# Changing a minibinder, side chain by side chain

Our target is a DNA-binding helix-turn-helix protein from Actinomycetes.

Target sequence, possibly a single domain: MTLNREQALQAFAEPRRRVILELVAENELPAGQISSQFSDVSASAVSQHLRVLKDVGLLVERRDGARRLYRADTDALEELRSYLNDLWASSLKVAQSITEAEHRGDADEQREVG

Starting binder sequence: SPLIVELSAQVDFLEAVADVVKTKNLTKKDIKAIRDLMQEAQEIINEVIRENAGDSSEEILRKIYRKIREAIKANPRLERIFQ

In silico complex, binder last:
Amino acid sequence: MTLNREQALQAFAEPRRRVILELVAENELPAGQISSQFSDVSASAVSQHLRVLKDVGLLVERRDGARRLYRADTDALEELRSYLNDLWASSLKVAQSITEAEHRGDADEQREVG
Amino acid sequence: SPLIVELSAQVDFLEAVADVVKTKNLTKKDIKAIRDLMQEAQEIINEVIRENAGDSSEEILRKIYRKIREAIKANPRLERIFQ
Repeated sequence: MTLNREQALQAFAEPRRRVILELVAENELPAGQISSQFSDVSASAVSQHLRVLKDVGLLVERRDGARRLYRADTDALEELRSYLNDLWASSLKVAQSITEAEHRGDADEQREVG
Repeated sequence: SPLIVELSAQVDFLEAVADVVKTKNLTKKDIKAIRDLMQEAQEIINEVIRENAGDSSEEILRKIYRKIREAIKANPRLERIFQ
């Protein structure tokens, strides 16, 4: 149940996996129905995308008799959003540190950059 | 889904920023411009999602990307960086 956030982000970056997540964001669908939405992706390629999404925790598989149904894990997506917001903030913080070091450049002789 | 749209826009923009940071010799002024663009990009993402709730995810993403490109083109420094 614990989301591997870095692996989930990498899995999410692939465009076909985003389309799959959209298709099953509010609905459960079997693999065949998901595959039918792609004219340019083989059924075996869709199955591999589903496996990757399930393995990283963004997709939930549920058995309904002989069928397997897939749905996006909304809680996992919210967790991924939180992680991405942290990365976004970190990028701004790094940029701010560079800007502040430039302003301190006039007094840099008295302070070492770490 | 608004959540997936937001994530998609954020990931794509950060990948573009990371690419520029890794491949360009950026001045301190360039970095400041990118920082300001990152703040503006987040505002654009939030605004477009909020204002276009009835549109498809694809339409919303296209609008987000268009508005970010427009912000880049409006700033000669950013236009040079992201060309």

Every structure and outcome here is a computed prediction, unverified by measurement.

## Trial 1: p.Arg35Leu + p.Gln42Val

We begin on the binder's second helix, where Arg35 rests against target Leu92 and Gln42 against target Trp88. Judged against the start, this variant's predicted hold is looser. Leu35 meets target Ser91, Val94 and Ala95, and Val42 keeps Trp88, but binder Gln10 loses its hydrogen bond to target Asn85, suggesting a shifted fit. We carry forward only improvements, so the start remains our working design.

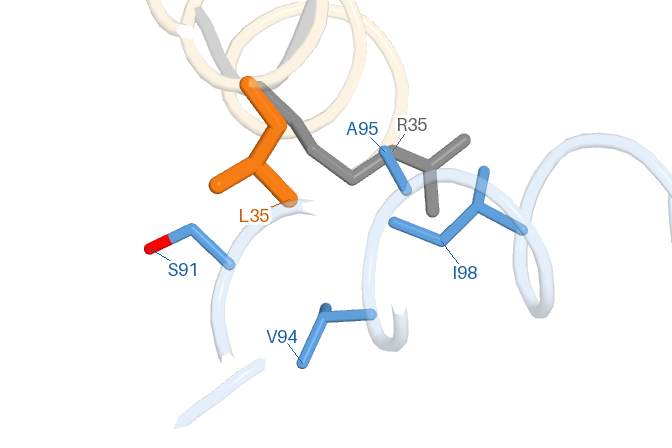
Here is p.Arg35Leu, with the old binder overlaid on the new pose, the old side chain gray, the new orange, and target Ser91, Val94, Ala95 and Ile98 blue. Each close-up shows one of several predicted models, with close polar atoms joined by dashes; the text counts only contacts that most of the models share.

## Trial 2: p.Leu7Ile + p.Val11Ala

On the binder's first helix, Leu7 sits among target Phe12, Leu77, Leu80, Arg81 and Leu84, while Val11 touches target Phe12, Ala13 and Leu84. This variant is predicted to bind more strongly, and becomes the working design. Ile7 keeps the same neighbors, Ala11 retains Leu84, and binder Glu6, Ser8 and Gln39 gain packing against target Arg81, Phe12 and Leu92, respectively. Perhaps the reshaped face seats more closely, though we can't credit either change alone.

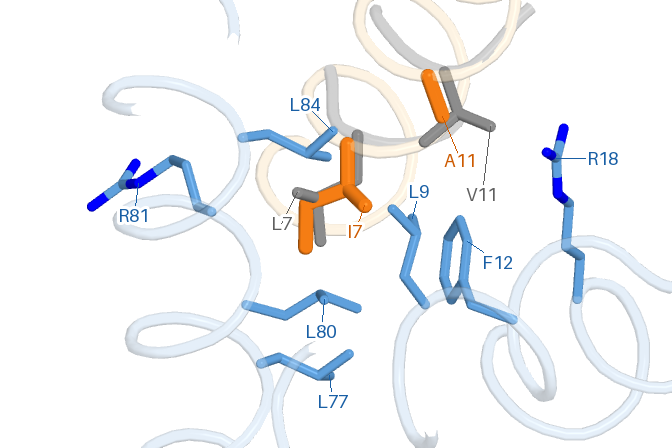
We see p.Leu7Ile + p.Val11Ala beside target Phe12, Leu77, Leu80, Arg81 and Leu84.

## Trial 3: p.Asp12Ser + p.Gln42Thr

Binder Asp12 forms a salt bridge with target Arg18, and binder Gln42 touches target Trp88. The predicted binding outlook is strongly negative. Thr42 hydrogen-bonds to Trp88, but Ser12 hardly reaches Arg18, and binder Ser8 loses its packing there. Leaving that arginine without its charged partner is a plausible cost.

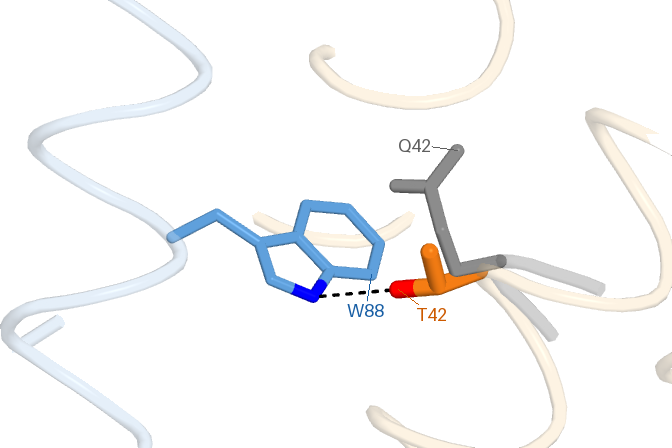
This is p.Gln42Thr beside target Trp88.

## Trial 4: p.Ile7Thr + p.Lys32Val

Binder Ile7 occupies the hydrophobic patch around target Phe12, whereas binder Lys32 only grazes target Thr99. For binding, the pair is computed to be unfavorable. Val32 remains peripheral, and Thr7 loses target Leu77 and Arg81. Threonine branches like isoleucine, but is probably too small and polar here.

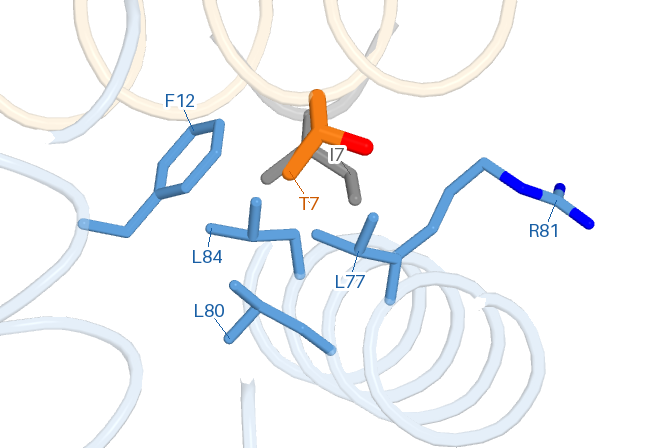
Target Phe12, Leu77, Leu80, Arg81 and Leu84 surround p.Ile7Thr.

## Trial 5: p.Ile7Glu + p.Ala41Ser

Stay with binder Ile7 in that patch, and add Ala41, which lies against target Trp88. Introduce these changes and you get a steep decline in predicted binding. The binder can't be placed reliably, so we have no new contacts to read. Burying a charge among leucines would, however, be expensive.

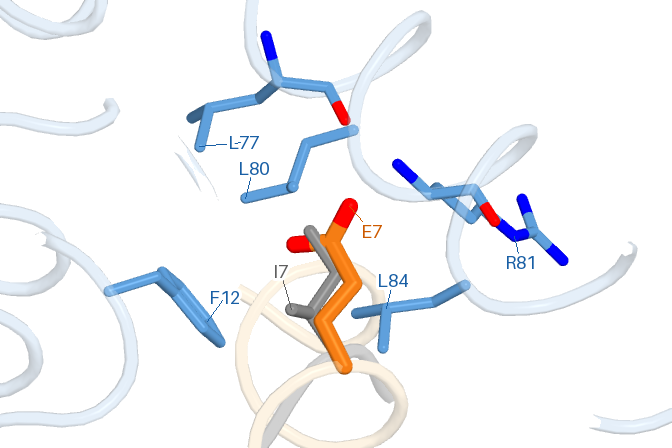
Here p.Ile7Glu appears with target Phe12, Leu77, Leu80, Arg81 and Leu84.

## Trial 6: p.Ser1Ile + p.Leu14Asn

Binder Ser1 makes a backbone hydrogen bond to target Glu22, and binder Leu14 touches target Leu87. Against the working design, the modelled hold is far looser. Ile1 loses that bond, and Asn14 merely brushes target Leu84, Leu87 and Trp88. New contacts around target Ala95 and Thr99 apparently can't compensate, and a polar amide may poorly replace leucine on this oily surface.

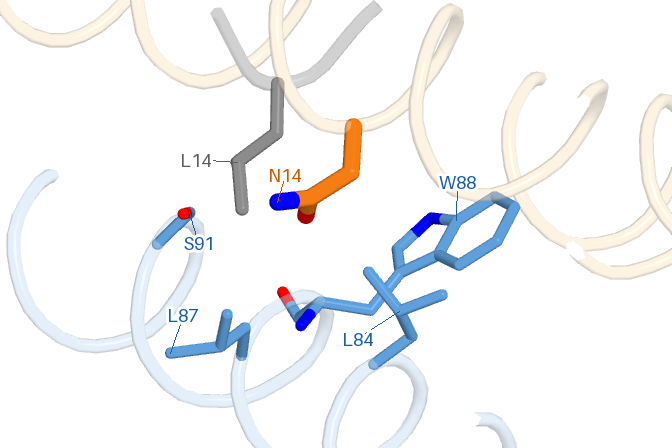
We see p.Leu14Asn near target Leu84, Leu87, Trp88 and Ser91.

## Trial 7: p.Ile4Tyr + p.Ser57His

Binder Ile4 nestles among target Phe12, Leu21, Glu22 and Leu77, and Ser57, on the binder's third helix, hydrogen-bonds to that glutamate. This variant is predicted to bind much less strongly than the working design. No dependable arrangement emerges, so crowding by the larger rings is only a guess.

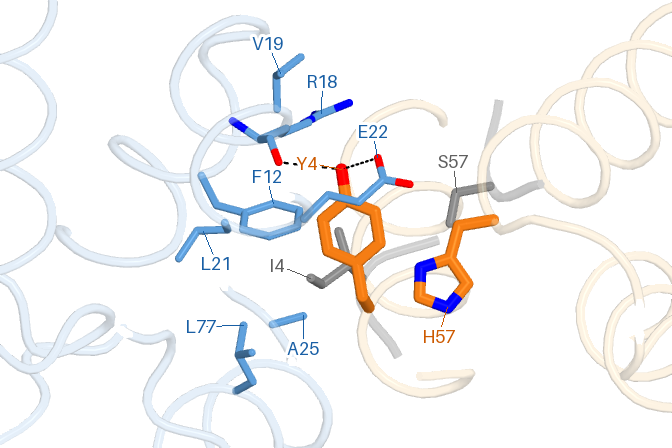
This is p.Ile4Tyr + p.Ser57His with target Phe12, Leu21, Glu22 and Leu77.

## Trial 8: p.Leu3Phe + p.Lys28Ser

Binder Leu3 lies along target Leu77, Glu78 and Arg81, while binder Lys28 meets target Glu102. The computed outlook for binding is sharply negative. Phe3 keeps the same partners and Ser28 hydrogen-bonds to Glu102, but binder Arg35 and Gln39 lose packing. The ring may displace the binder, or the positive charge near Glu102 may be missed.

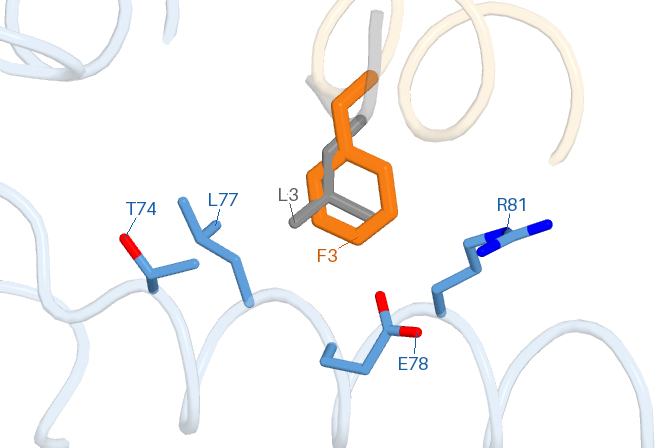
Target Thr74, Leu77, Glu78 and Arg81 appear around p.Leu3Phe.

## Trial 9: p.Leu3Met + p.Ile7Leu

Binder Leu3 and Ile7 both touch target Leu77 and Arg81, and position 7 now returns to its starting residue. The prediction for this pair is highly unfavorable. Met3 loses Arg81, Leu7 misses target Leu80, and the packing gained in trial 2 disappears. That hints that isoleucine's shape matters, although methionine may share the blame.

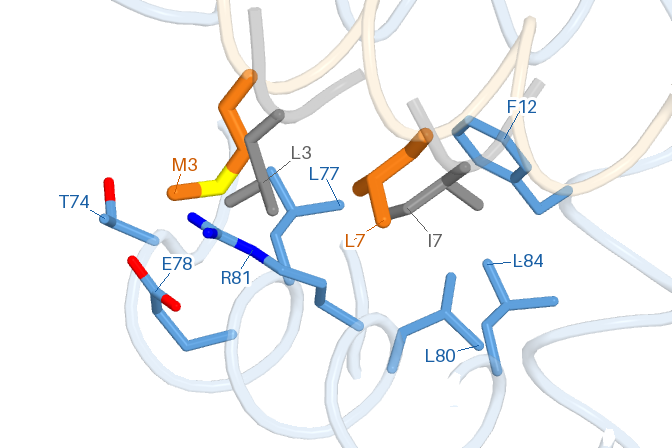
Here are p.Leu3Met + p.Ile7Leu and target Phe12, Leu77, Glu78, Leu80 and Arg81.

## Trial 10: p.Ser1Arg + p.Ser8Gly

Binder Ser1 has its backbone bond to target Glu22, and binder Ser8 touches target Phe12 and Arg18. Make these changes and you get a large drop in expected binding. The bond goes, and Gly8 scarcely meets either partner. Glycine may also destabilize the helix.

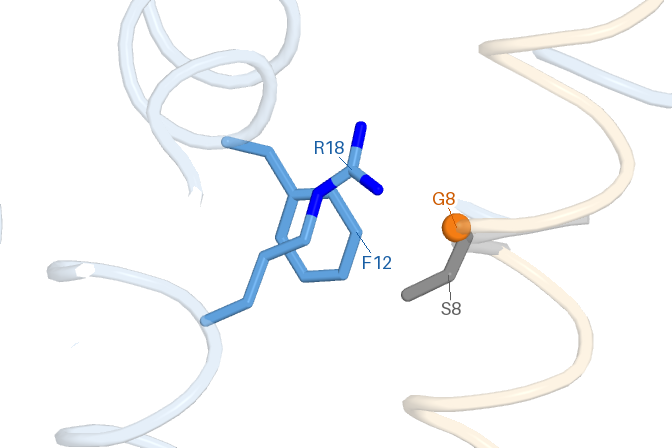
We see p.Ser8Gly beside target Phe12 and Arg18.

## Trial 11: p.Ser1Ala + p.Ser57Thr

Both of these binder serines hydrogen-bond to target Glu22. Compared with the working design, the variant's predicted grip is weaker. The bonds survive, so they don't explain it. Binder Ile4 loses target Phe12, and binder Arg35 loses target Ala95 and Gln96, possibly through subtle repositioning.

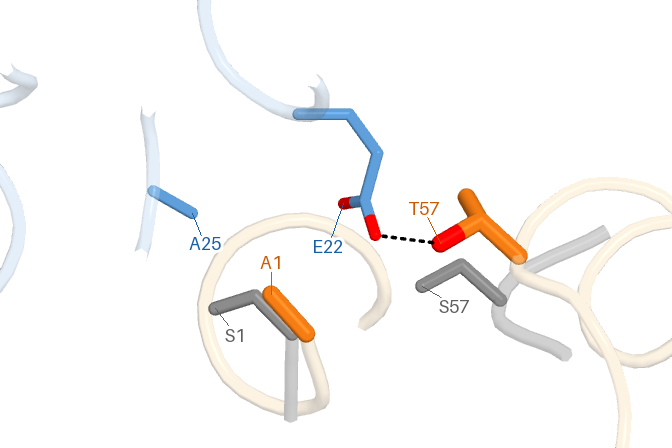
This is p.Ser1Ala + p.Ser57Thr near target Glu22 and Ala25.

## Trial 12: p.Phe13Lys + p.Arg35Tyr

Binder Phe13 leans on target Trp88, and binder Arg35 spans target Leu92, Ala95 and Gln96. Modelled binding is much weaker than the working design's. Tyr35 keeps Leu92 and hydrogen-bonds to Gln96, but Lys13 only skims Trp88, and binder Gln10 and Met38 lose packing. Stripping neighbors from the tryptophan probably contributes.

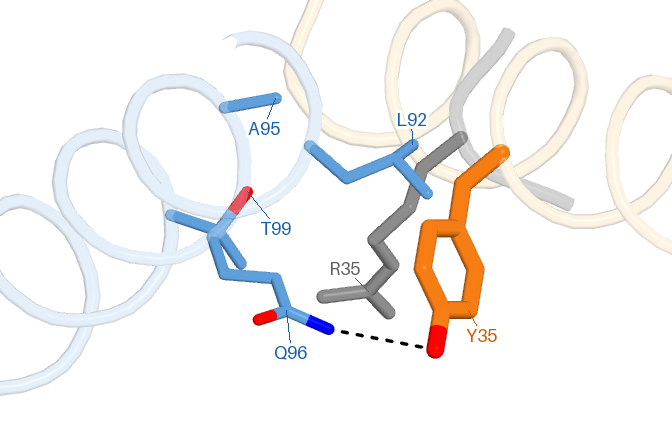
Here p.Arg35Tyr appears with target Leu92, Ala95, Gln96 and Thr99.

## Trial 13: p.Ile7Trp + p.Gln10His

Binder Ile7 sits in the patch by target Phe12, while binder Gln10 hydrogen-bonds to target Asn85 and touches Trp88. The binding forecast is strongly negative. The binder's placement is too uncertain to interpret, but tryptophan may simply be too bulky for the space isoleucine fills.

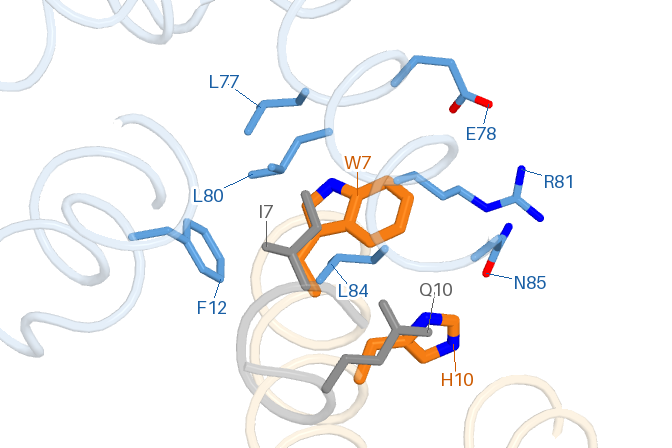
We see p.Ile7Trp + p.Gln10His with target Phe12, Leu77, Arg81, Leu84 and Asn85.

## Trial 14: p.Gln10Trp + p.Ser57Asn

Binder Gln10 bonds to target Asn85, and binder Ser57 to target Glu22. This combination is predicted to be very unfavorable. Asn57 preserves its bond, whereas Trp10 touches target Trp88 without bonding to Asn85. Binder Ser8, Ala11 and Met38 also lose contacts, as though the large ring props the interface open.

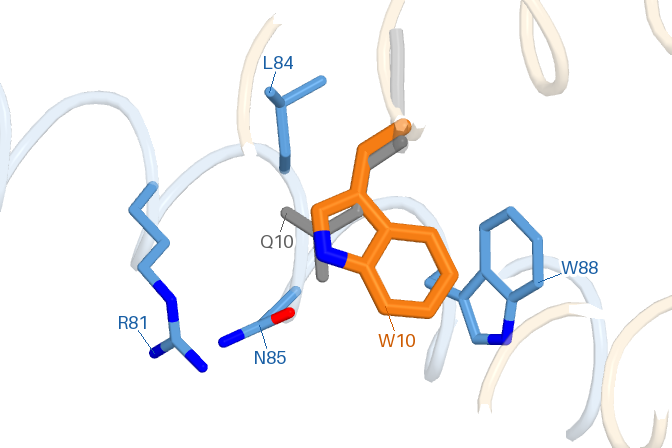
Target Arg81, Leu84, Asn85 and Trp88 are drawn around p.Gln10Trp.

## Trial 15: p.Met38Tyr + p.Ile45Met

Binder Met38 lies across target Trp88, Ser91 and Leu92, while binder Ile45 just grazes that tryptophan. Introduce the pair and predicted binding declines. Tyr38 keeps only Trp88, and Met45 finds no lasting partner. A rigid ring probably follows this surface less well than an aliphatic chain.

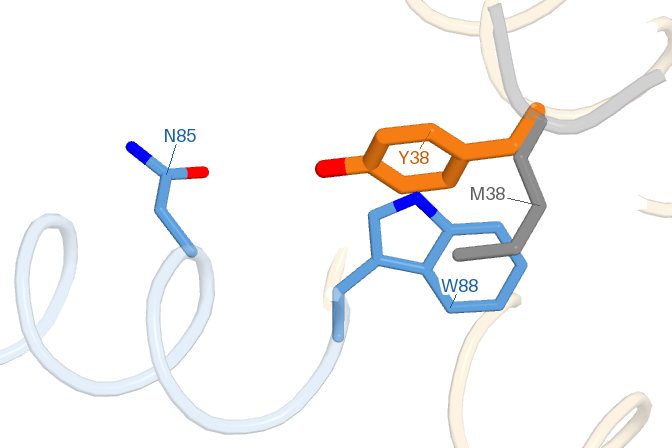
This is p.Met38Tyr near target Asn85 and Trp88, with the old binder overlaid on the new pose.

## Trial 16: p.Lys28Gly + p.Ile45Tyr

Binder Lys28 contacts target Glu102, and binder Ile45 is at the fringe of target Trp88. Judged against the working design, the computed hold is looser. Tyr45 now reaches Trp88, but binder Gln42 loses it, and Gly28 has little contact with Glu102. We seem to trade one tryptophan neighbor for another while giving up a useful charge.

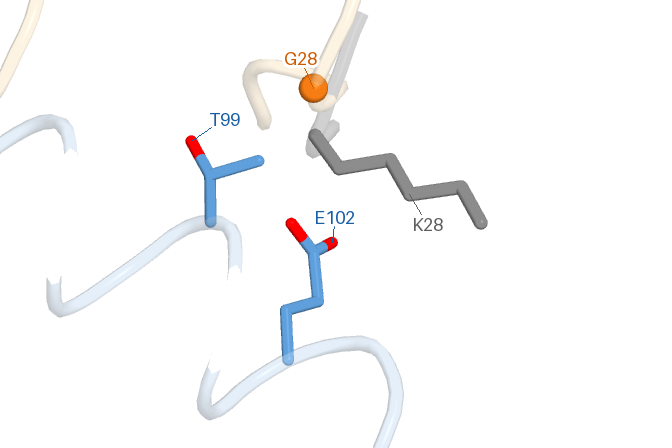
Here is p.Lys28Gly beside target Thr99 and Glu102.

## Trial 17: p.Ala11Ser + p.Leu14Asp

Binder Ala11 and Leu14 touch target Leu84 and Leu87, respectively. The variant is expected to bind less strongly than the working design. Both new residues make only glancing contacts. As with asparagine at binder position 14, polar groups seem ill suited to this hydrophobic stretch.

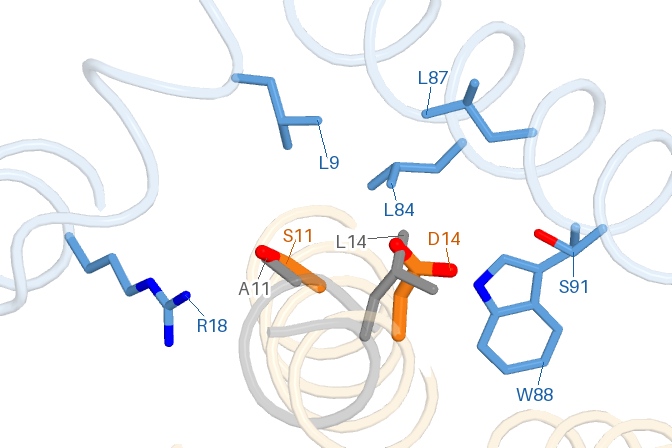
We see p.Ala11Ser + p.Leu14Asp with target Leu9, Arg18, Leu84, Leu87 and Trp88.

## Trial 18: p.Gln10Lys + p.Gln42Ala

Both binder glutamines touch target Trp88, and Gln10 also bonds to target Asn85. The predicted binding outlook is positive, and both changes enter the working design. Lys10 keeps those interactions and adds target Leu84, while Ala42 still meets Trp88. Lysine's long hydrocarbon stem may supply packing as its tip bonds, and alanine favors helices, but we can't separate their contributions.

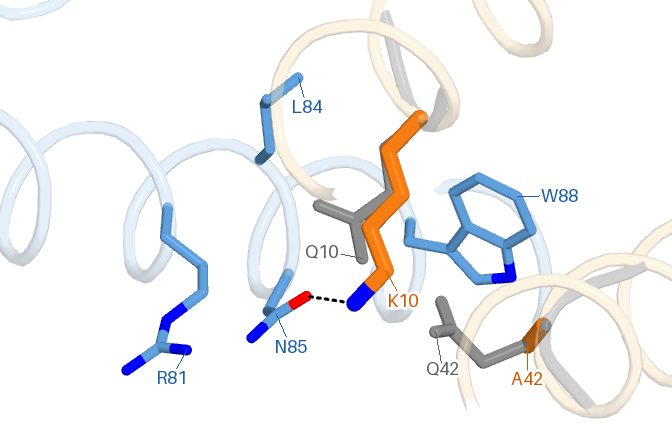
Target Arg81, Leu84, Asn85 and Trp88 appear with p.Gln10Lys + p.Gln42Ala.

## Trial 19: p.Phe13Met + p.Met38Leu

Binder Phe13 and Met38 both contact target Trp88, with Met38 extending to target Ser91 and Leu92. The pair has essentially no predicted effect on binding, so the working design stays. Both replacements keep Trp88, and Leu38 retains Leu92 but loses Ser91. These positions appear to tolerate some exchange of hydrophobic side chains.

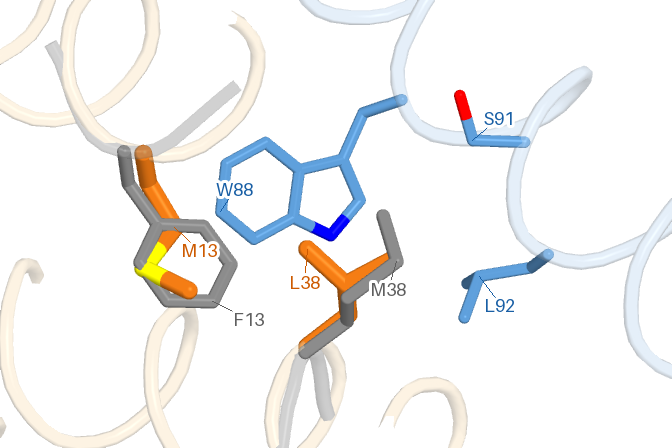
This is p.Phe13Met + p.Met38Leu beside target Trp88, Ser91 and Leu92.

## p.Leu7Ile + p.Gln10Lys + p.Val11Ala + p.Gln42Ala

Our best design combines the changes from trials 2 and 18. It is predicted to bind far better than the start, with a confidently modelled interface.

Final binder sequence: SPLIVEISAKADFLEAVADVVKTKNLTKKDIKAIRDLMQEAAEIINEVIRENAGDSSEEILRKIYRKIREAIKANPRLERIFQ

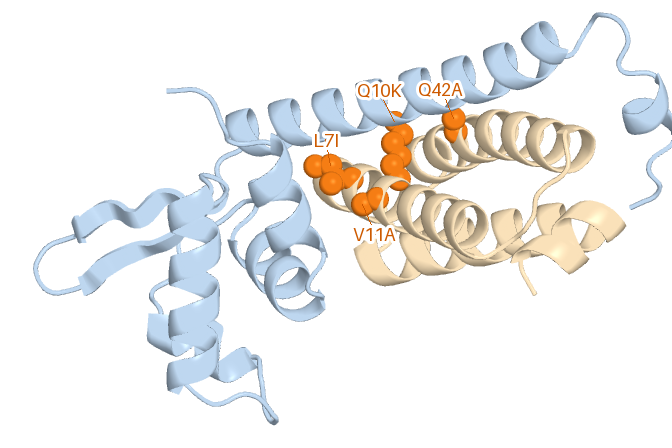
The whole complex has the target pale blue and the binder pale orange, with the changed side chains as orange spheres.

So what does this target want? On the binder's first helix, the predictions favor medium-sized aliphatic residues, Leu3, Ile4 and Ile7, against the surface around target Phe12, Leu77 and Arg81, with small Ser8 and Ala11 nearby. Around target Leu84 and Trp88, they favor binder Lys10, which also bonds to target Asn85, hydrophobic residues at binder positions 13, 14 and 38, and compact Ala41 and Ala42. Further along, binder Ile31 covers target Ala95 and Ile98.

They also favor keeping the polar partners: binder Asp12 with target Arg18, binder Lys28 with target Glu102, binder Arg35 with target Gln96, and binder Ser1 and Ser57 with target Glu22.

Because changes came in pairs, warnings about single positions are inferences. Still, the predictions argue against large rings at binder positions 3, 4, 7, 10 and 38, polar side chains at 7 and 14, and glycine at 8 or 28.